Designing an antibody against a Tail X family protein

A proline in a loop just past a short helix is the landmark of this site on a Tail X family protein from Alphaproteobacteria. The binder is an antibody Fv. Every structure and binding effect here is a computational prediction, with no experimental measurement behind it.

Target sequence: MADLTTIEPAIGGETLDHLCWRTLGSADAIEHVLALNPRLTSVVLPEGAAVILPARSPSPRMLETVQLWS

Starting antibody: VH: EVQLVESGAEVKKPGASVKVSCKASGYNFTNGKLHWVRQAPGQRLEWMGWINIGLNVIKYSQKFQDRVTITRDTSASTAYMELSSLRSEDTAIYYCARNGSDDDDFSDQLGAELKWYWGQGTLVTVSS VL: QSALTQPASVSGSPGQSITISCTGTSSDVLLDNQLSWFQQHPGKAPKLMLYDVSKRPSGVSSRFSGSKSGNTASLTISGLQAEDEADYYCSSLTSSASYVFGGGTKLTVL

Heavy-chain residues carry the prefix H:, light-chain residues L:, and target residues none. Numbering runs sequentially along each chain. Each candidate is made from, and compared with, the baseline, meaning the best design so far.

1. Problem: H:Leu55 rests against Thr41, Ser42 and Val43, and L:Leu93 against His32, Ala35 and Leu36. What do H:Leu55Ile and L:Leu93Arg do together? Solution: Computed binding goes down sharply, and no reliable pose emerges. Placing a charge against a largely nonpolar patch may be costly, though either substitution could be responsible.

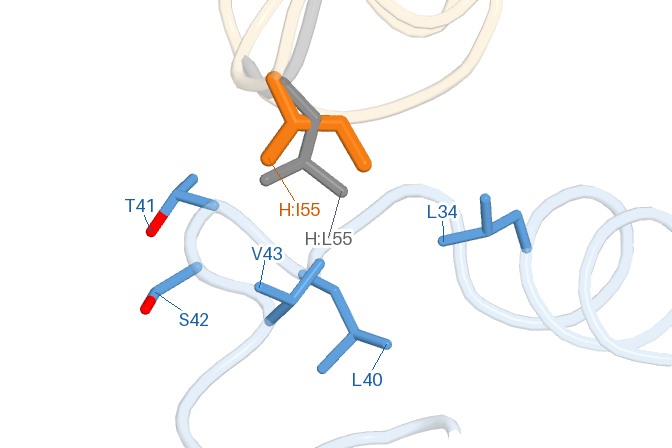
H:Leu55Ile is overlaid on the earlier pose near Thr41, Ser42 and Val43, with the old side chain gray, the new one orange and target residues blue. In every panel, a dashed line is a polar contact in that particular model; the description keeps to bonds found in a majority of the models.

2. Problem: L:Leu31 has no consistent target contact, while L:Leu93 sits on the helix. How does L:Leu31Asn with L:Leu93Phe fare? Solution: The pair is predicted to be very harmful. The pose is uncertain, but the space at L:93 may be too tight for a ring.

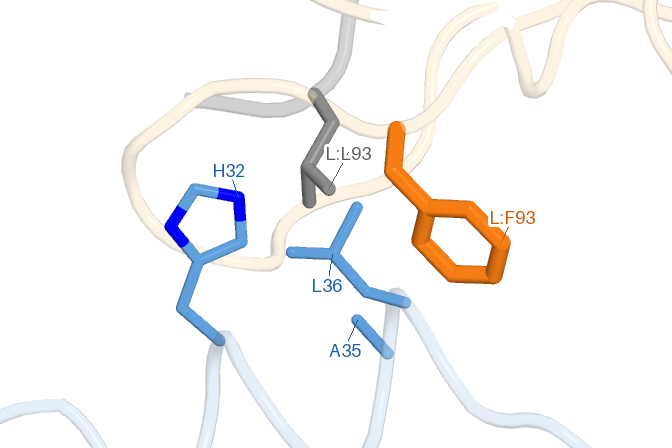
L:Leu93Phe is shown beside His32, Ala35 and Leu36.

3. Problem: H:Leu55 lies along Thr41 to Val43, and H:Val57 touches Leu34. What follows from H:Leu55Val plus H:Val57Ile? Solution: Computed binding goes down. The candidate cannot be placed reliably. Both substitutions stay hydrophobic, which suggests that shape matters here.

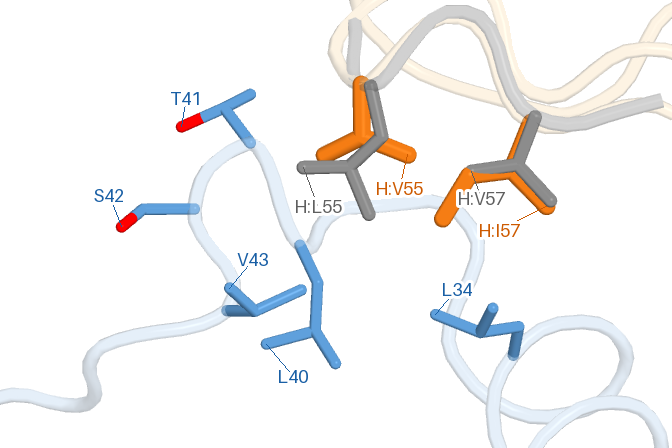
H:Leu55Val and H:Val57Ile are overlaid on the earlier pose near Leu34 and Leu40 to Val43.

4. Problem: L:Leu31 lacks a steady partner, and L:Ala97 lies against Glu31 and His32. What is the effect of L:Leu31Ile with L:Ala97Ser? Solution: The pair is predicted to be helpful and enters the baseline. L:Ser97 still touches Glu31 and hydrogen-bonds to the backbone and side chain of His32, which L:Ile31 only grazes. The added hydroxyl is a plausible reason, although it is not tested alone.

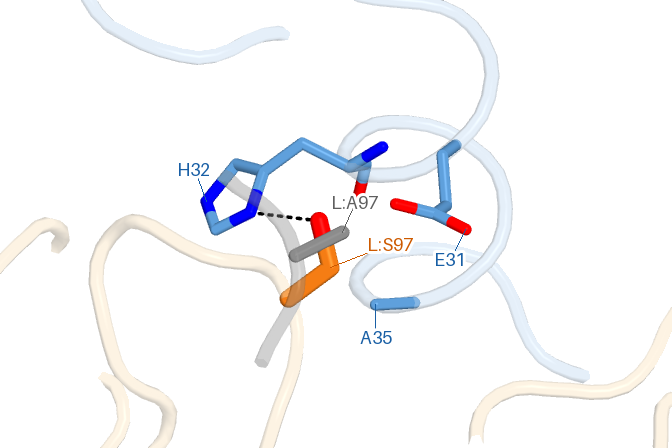
L:Ala97Ser is shown with Glu31, His32 and Ala35.

5. Problem: H:Val57 contacts Leu34, and L:Ser97 bonds to His32. What happens with H:Val57Pro and L:Ser97Asn? Solution: Computed binding goes down steeply, leaving no dependable pose. Proline may distort the backbone, or asparagine may crowd the helix.

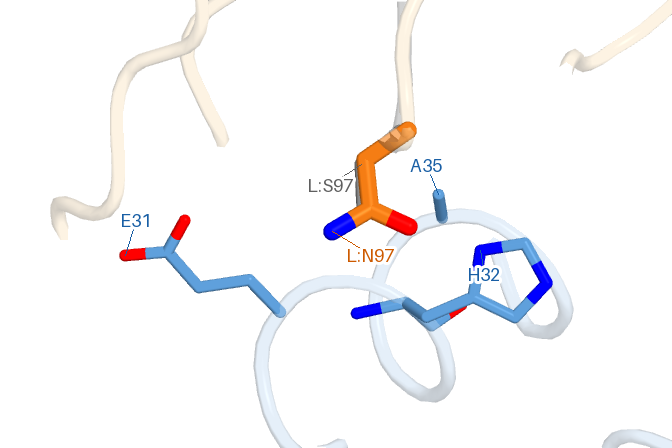
L:Ser97Asn appears beside Glu31, His32 and Ala35.

6. Problem: L:Asp32 touches Thr5 and Pro54 and hydrogen-bonds to His32. What does L:Asp32Gly do? Solution: It is predicted to be harmful. Glycine keeps none of these contacts, and the backbone bond from H:Gly32 to Pro38 also disappears. New packing by H:Leu55 and H:Asn99 apparently cannot compensate.

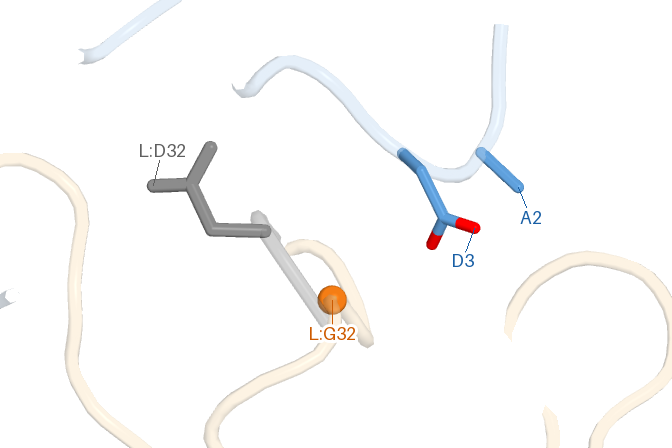
L:Asp32Gly is shown near Ala2 and Asp3, with the old binder overlaid on the new pose.

7. Problem: L:Ser97 touches Glu31 and bonds to His32. How does L:Ser97Thr compare? Solution: Computed binding goes down. Threonine contacts both residues but bonds to Glu31 instead, and L:Leu93 loses its contact with His32. The extra methyl probably disturbs a close fit around the histidine.

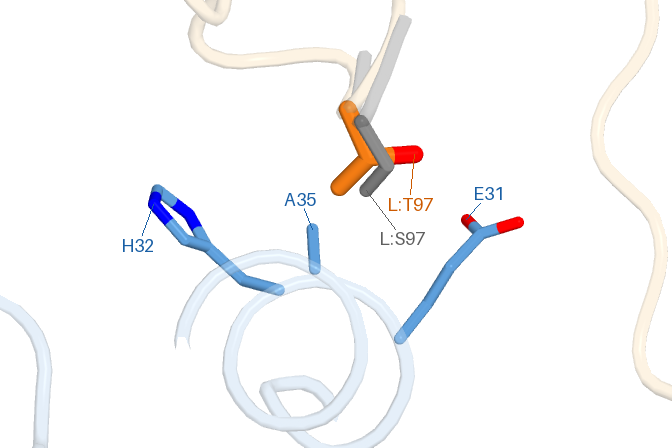
L:Ser97Thr is drawn with Glu31, His32 and Ala35.

8. Problem: In the baseline, H:Leu55 rests on Thr41 and Ser42. What comes of H:Leu55His? Solution: The substitution is predicted to be harmful. Histidine touches Leu34, Thr41 and Val43 and bonds to the Ser42 backbone, but contacts elsewhere with Pro38, Ala50 and Thr5 are lost. Accommodating the polar ring may cost more than it gains.

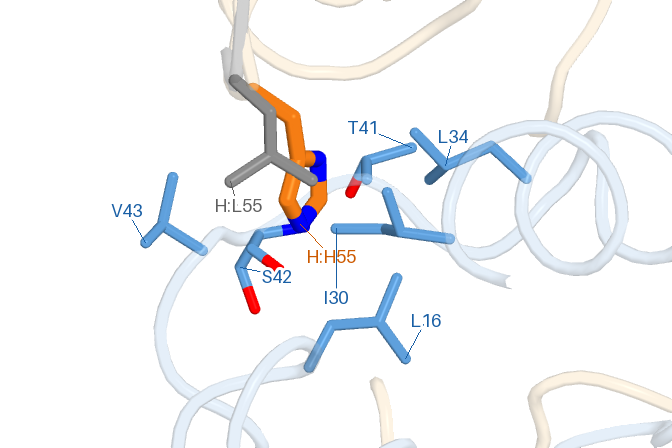
H:Leu55His is shown near Leu34 and Thr41 to Val43, with the old binder overlaid on the new pose.

9. Problem: H:Gln109 lies against Ala50, and L:Ser97 bonds to His32. What do H:Gln109Pro and L:Ser97Gly bring? Solution: Computed binding goes down. Proline only brushes Arg39 and Ala50, and glycine only brushes the helix. Losing the serine hydroxyl likely contributes, though the proline may too.

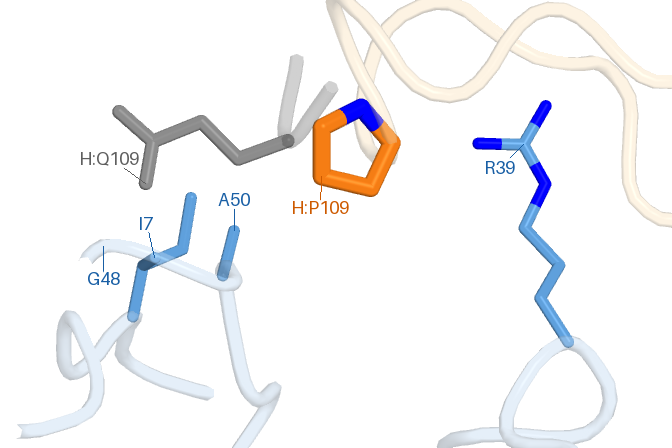
H:Gln109Pro appears with Ile7, Arg39, Gly48 and Ala50.

10. Problem: H:Asn31 grazes Arg39 and Thr41, while L:Asp32 engages Thr5, Pro54 and His32. How does H:Asn31Asp with L:Asp32Glu fare? Solution: Computed binding goes up, and this candidate becomes the baseline. H:Asp31 forms a salt bridge with Arg39. L:Glu32 keeps the old contacts, adding Leu36 and a backbone bond to Asp3. Charge pairing and longer reach could each contribute.

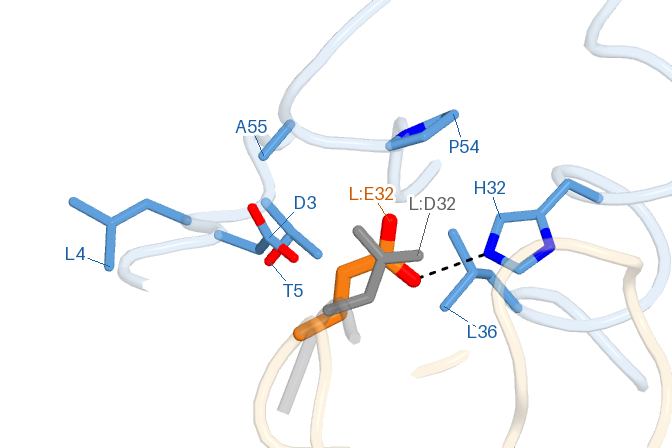
L:Asp32Glu is shown among Asp3, Thr5, His32, Leu36 and Pro54.

11. Problem: H:Asp31 pairs with Arg39, which H:Asp105 only skims. What results from H:Asp31Asn plus H:Asp105Tyr? Solution: Together they are predicted to be very harmful. The pose shifts, H:Asn31 touches Thr41, the tyrosine finds no steady partner, and L:Glu32 loses its bond to His32. Removing both negative charges near Arg39 may explain the drop.

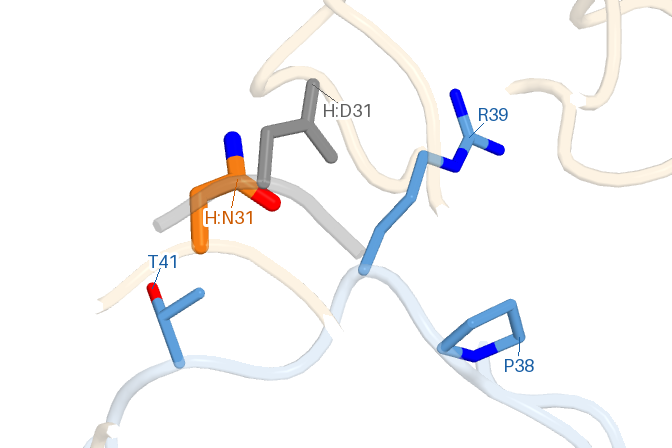
H:Asp31Asn is drawn beside Pro38, Arg39 and Thr41.

12. Problem: H:Asp105 makes only a glancing contact with Arg39. What does H:Asp105Trp do alone? Solution: It is predicted to be harmless but brings no clear gain, so the baseline stands. Tryptophan lies against Arg39, Leu40 and Ala49, and this packing perhaps just offsets the lost charge.

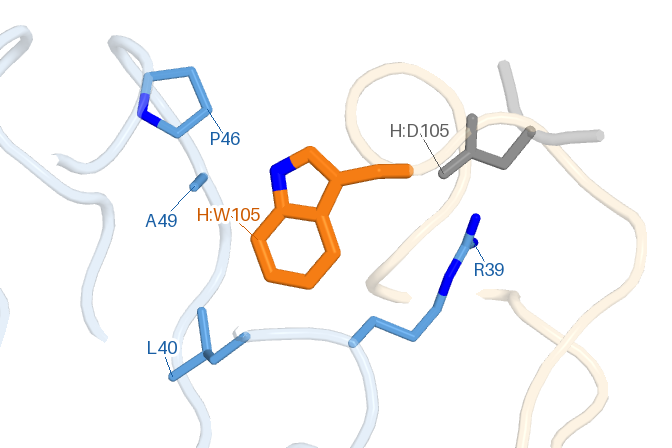
H:Asp105Trp is shown near Arg39, Leu40, Pro46 and Ala49, with the old binder overlaid on the new pose.

13. Problem: H:Thr30 brushes Thr41, and H:Lys59 forms a salt bridge with Glu31. What follows from H:Thr30Tyr and H:Lys59His? Solution: Computed binding goes far down. Tyrosine still only brushes Thr41, histidine offers Glu31 a hydrogen bond in place of the salt bridge, and L:Glu32 loses contacts with His32 and Pro54. The missing positive charge is a likely factor.

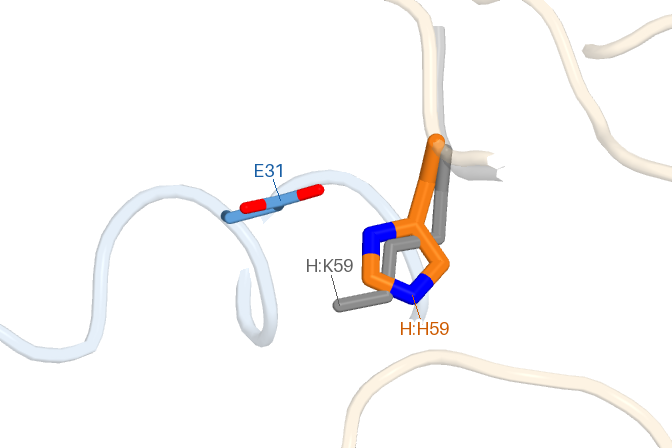
H:Lys59His is shown with Glu31.

14. Problem: H:Lys33 bonds to the Ala35 backbone and touches Pro38, while H:Lys59 pairs with Glu31. What about H:Lys33Trp with H:Lys59Arg? Solution: The pair is predicted to be harmful. Arginine keeps the salt bridge, and tryptophan contacts Leu34, Ala35 and Pro38. However, the pose shifts, breaking the H:Asp31 bridge to Arg39 and parting H:Trp50 from Ala35, possibly because of the bulky new ring.

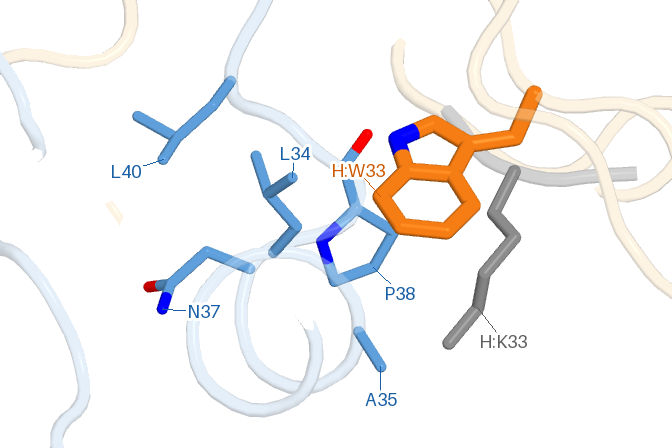
H:Lys33Trp appears among Leu34, Ala35, Asn37, Pro38 and Leu40.

15. Problem: H:Asn52 bonds to the Leu40 backbone, and H:Leu55 rests on Thr41 and Ser42. What do H:Asn52Lys and H:Leu55Pro do? Solution: Computed binding goes down greatly. There is no trustworthy pose to explain why, but a long charged side chain and a rigid proline could each upset this binder loop.

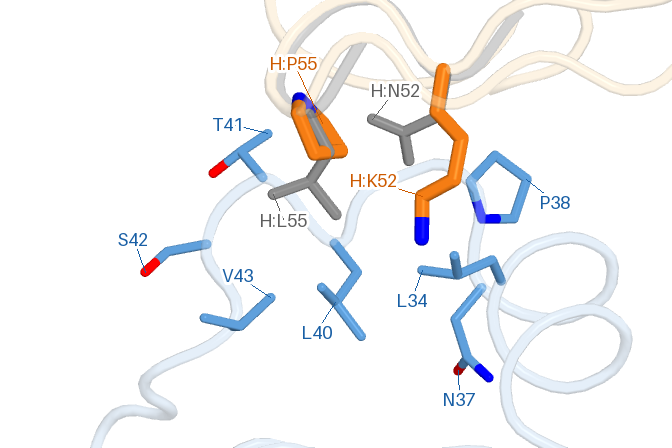
H:Asn52Lys and H:Leu55Pro are overlaid on the earlier pose near Leu34, Pro38 and Leu40 to Val43.

16. Problem: H:Lys33 contacts Ala35 and Pro38, and H:Trp50 leans on Ala35. How does H:Lys33Arg with H:Trp50Arg fare? Solution: The combination is predicted to be harmful. Both arginines reach Ala35, but the bonds from H:Gly32 to Pro38 and from H:Asn52 to Leu40 vanish. Large cations may suit this nonpolar spot poorly.

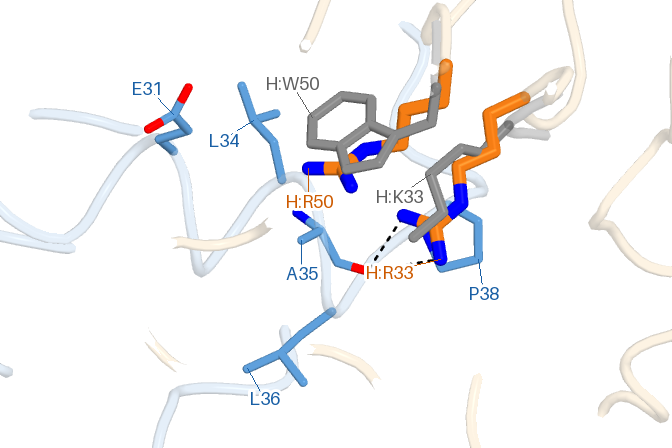
H:Lys33Arg and H:Trp50Arg are drawn with Glu31, Leu34 to Leu36, and Pro38.

17. Problem: H:Lys33 meets Ala35 and Pro38, while L:Glu32 engages Asp3, Thr5, His32, Leu36 and Pro54. What happens with H:Lys33Arg and L:Glu32Leu? Solution: Computed binding goes down. Arginine reproduces the lysine's contacts, though H:Gly32 again loses its bond, and leucine holds no steady contact. This hints that L:32 needs a polar tip, without clearing the arginine.

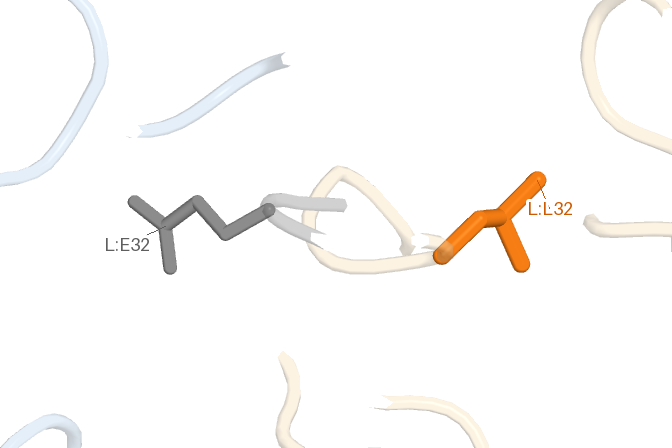
L:Glu32Leu is shown with the old binder overlaid on the new pose and no target residue close enough to draw.

18. Problem: H:Lys33 bonds to the Ala35 backbone and lies against Pro38. What does H:Lys33Thr do? Solution: It is predicted to be helpful and enters the baseline. Threonine rests on Pro38 and bonds to its backbone through both main chain and side chain. H:Gly32 and H:Leu114 lose their Pro38 contacts, while H:Asn99, H:Ser101 and H:Phe106 gain packing on Pro38, Arg39 and Ala49, respectively. A short, uncharged side chain probably lets the target loop settle more snugly.

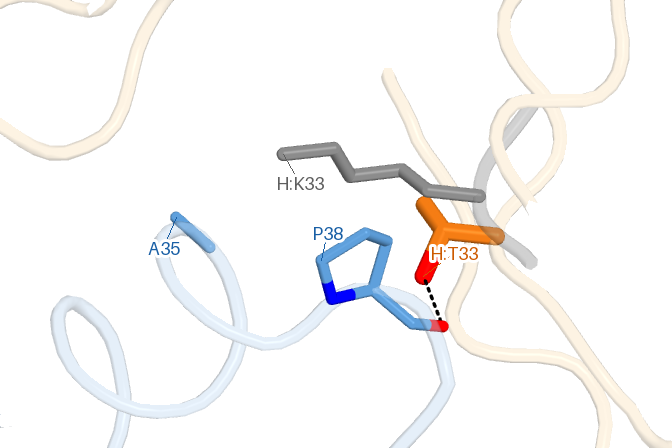
H:Lys33Thr is shown beside Ala35 and Pro38.

Candidate 18 is the best design overall, carrying H:Asn31Asp, H:Lys33Thr, L:Leu31Ile, L:Asp32Glu and L:Ala97Ser. Its computed binding is far better than that of the starting antibody, and its interface is predicted with moderate confidence.

Final antibody: VH: EVQLVESGAEVKKPGASVKVSCKASGYNFTDGTLHWVRQAPGQRLEWMGWINIGLNVIKYSQKFQDRVTITRDTSASTAYMELSSLRSEDTAIYYCARNGSDDDDFSDQLGAELKWYWGQGTLVTVSS VL: QSALTQPASVSGSPGQSITISCTGTSSDVLIENQLSWFQQHPGKAPKLMLYDVSKRPSGVSSRFSGSKSGNTASLTISGLQAEDEADYYCSSLTSSSSYVFGGGTKLTVL

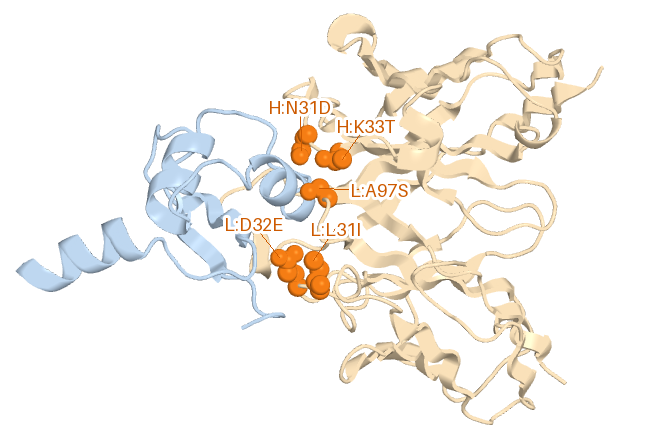
The final complex shows the target in pale blue and the binder in pale orange, with side chains that differ from the start as orange spheres.

The predictions favor small hydroxyl side chains at close quarters: threonine at H:33 against Pro38, and serine at L:97 against His32, where even threonine does worse. They also favor an acidic residue at L:32 reaching His32, Thr5 and Pro54. Complementary charges appear useful, with H:Asp31 facing Arg39 and H:Lys59 facing Glu31, although that evidence comes from paired substitutions.

Around these polar contacts, the predictions favor keeping the hydrophobic cover that H:Trp50, H:Leu55, H:Val57 and L:Leu93 give the helix and adjoining loop, along with the bond from H:Asn52 to Leu40. Of these positions, only H:55 is changed in isolation. They disfavor candidates with bulky residues at H:33 or L:93, proline in the contacting heavy-chain loops, or glycine in place of a hydrogen-bonding side chain. Extra contact alone, as with tryptophan at H:105, need not raise computed binding.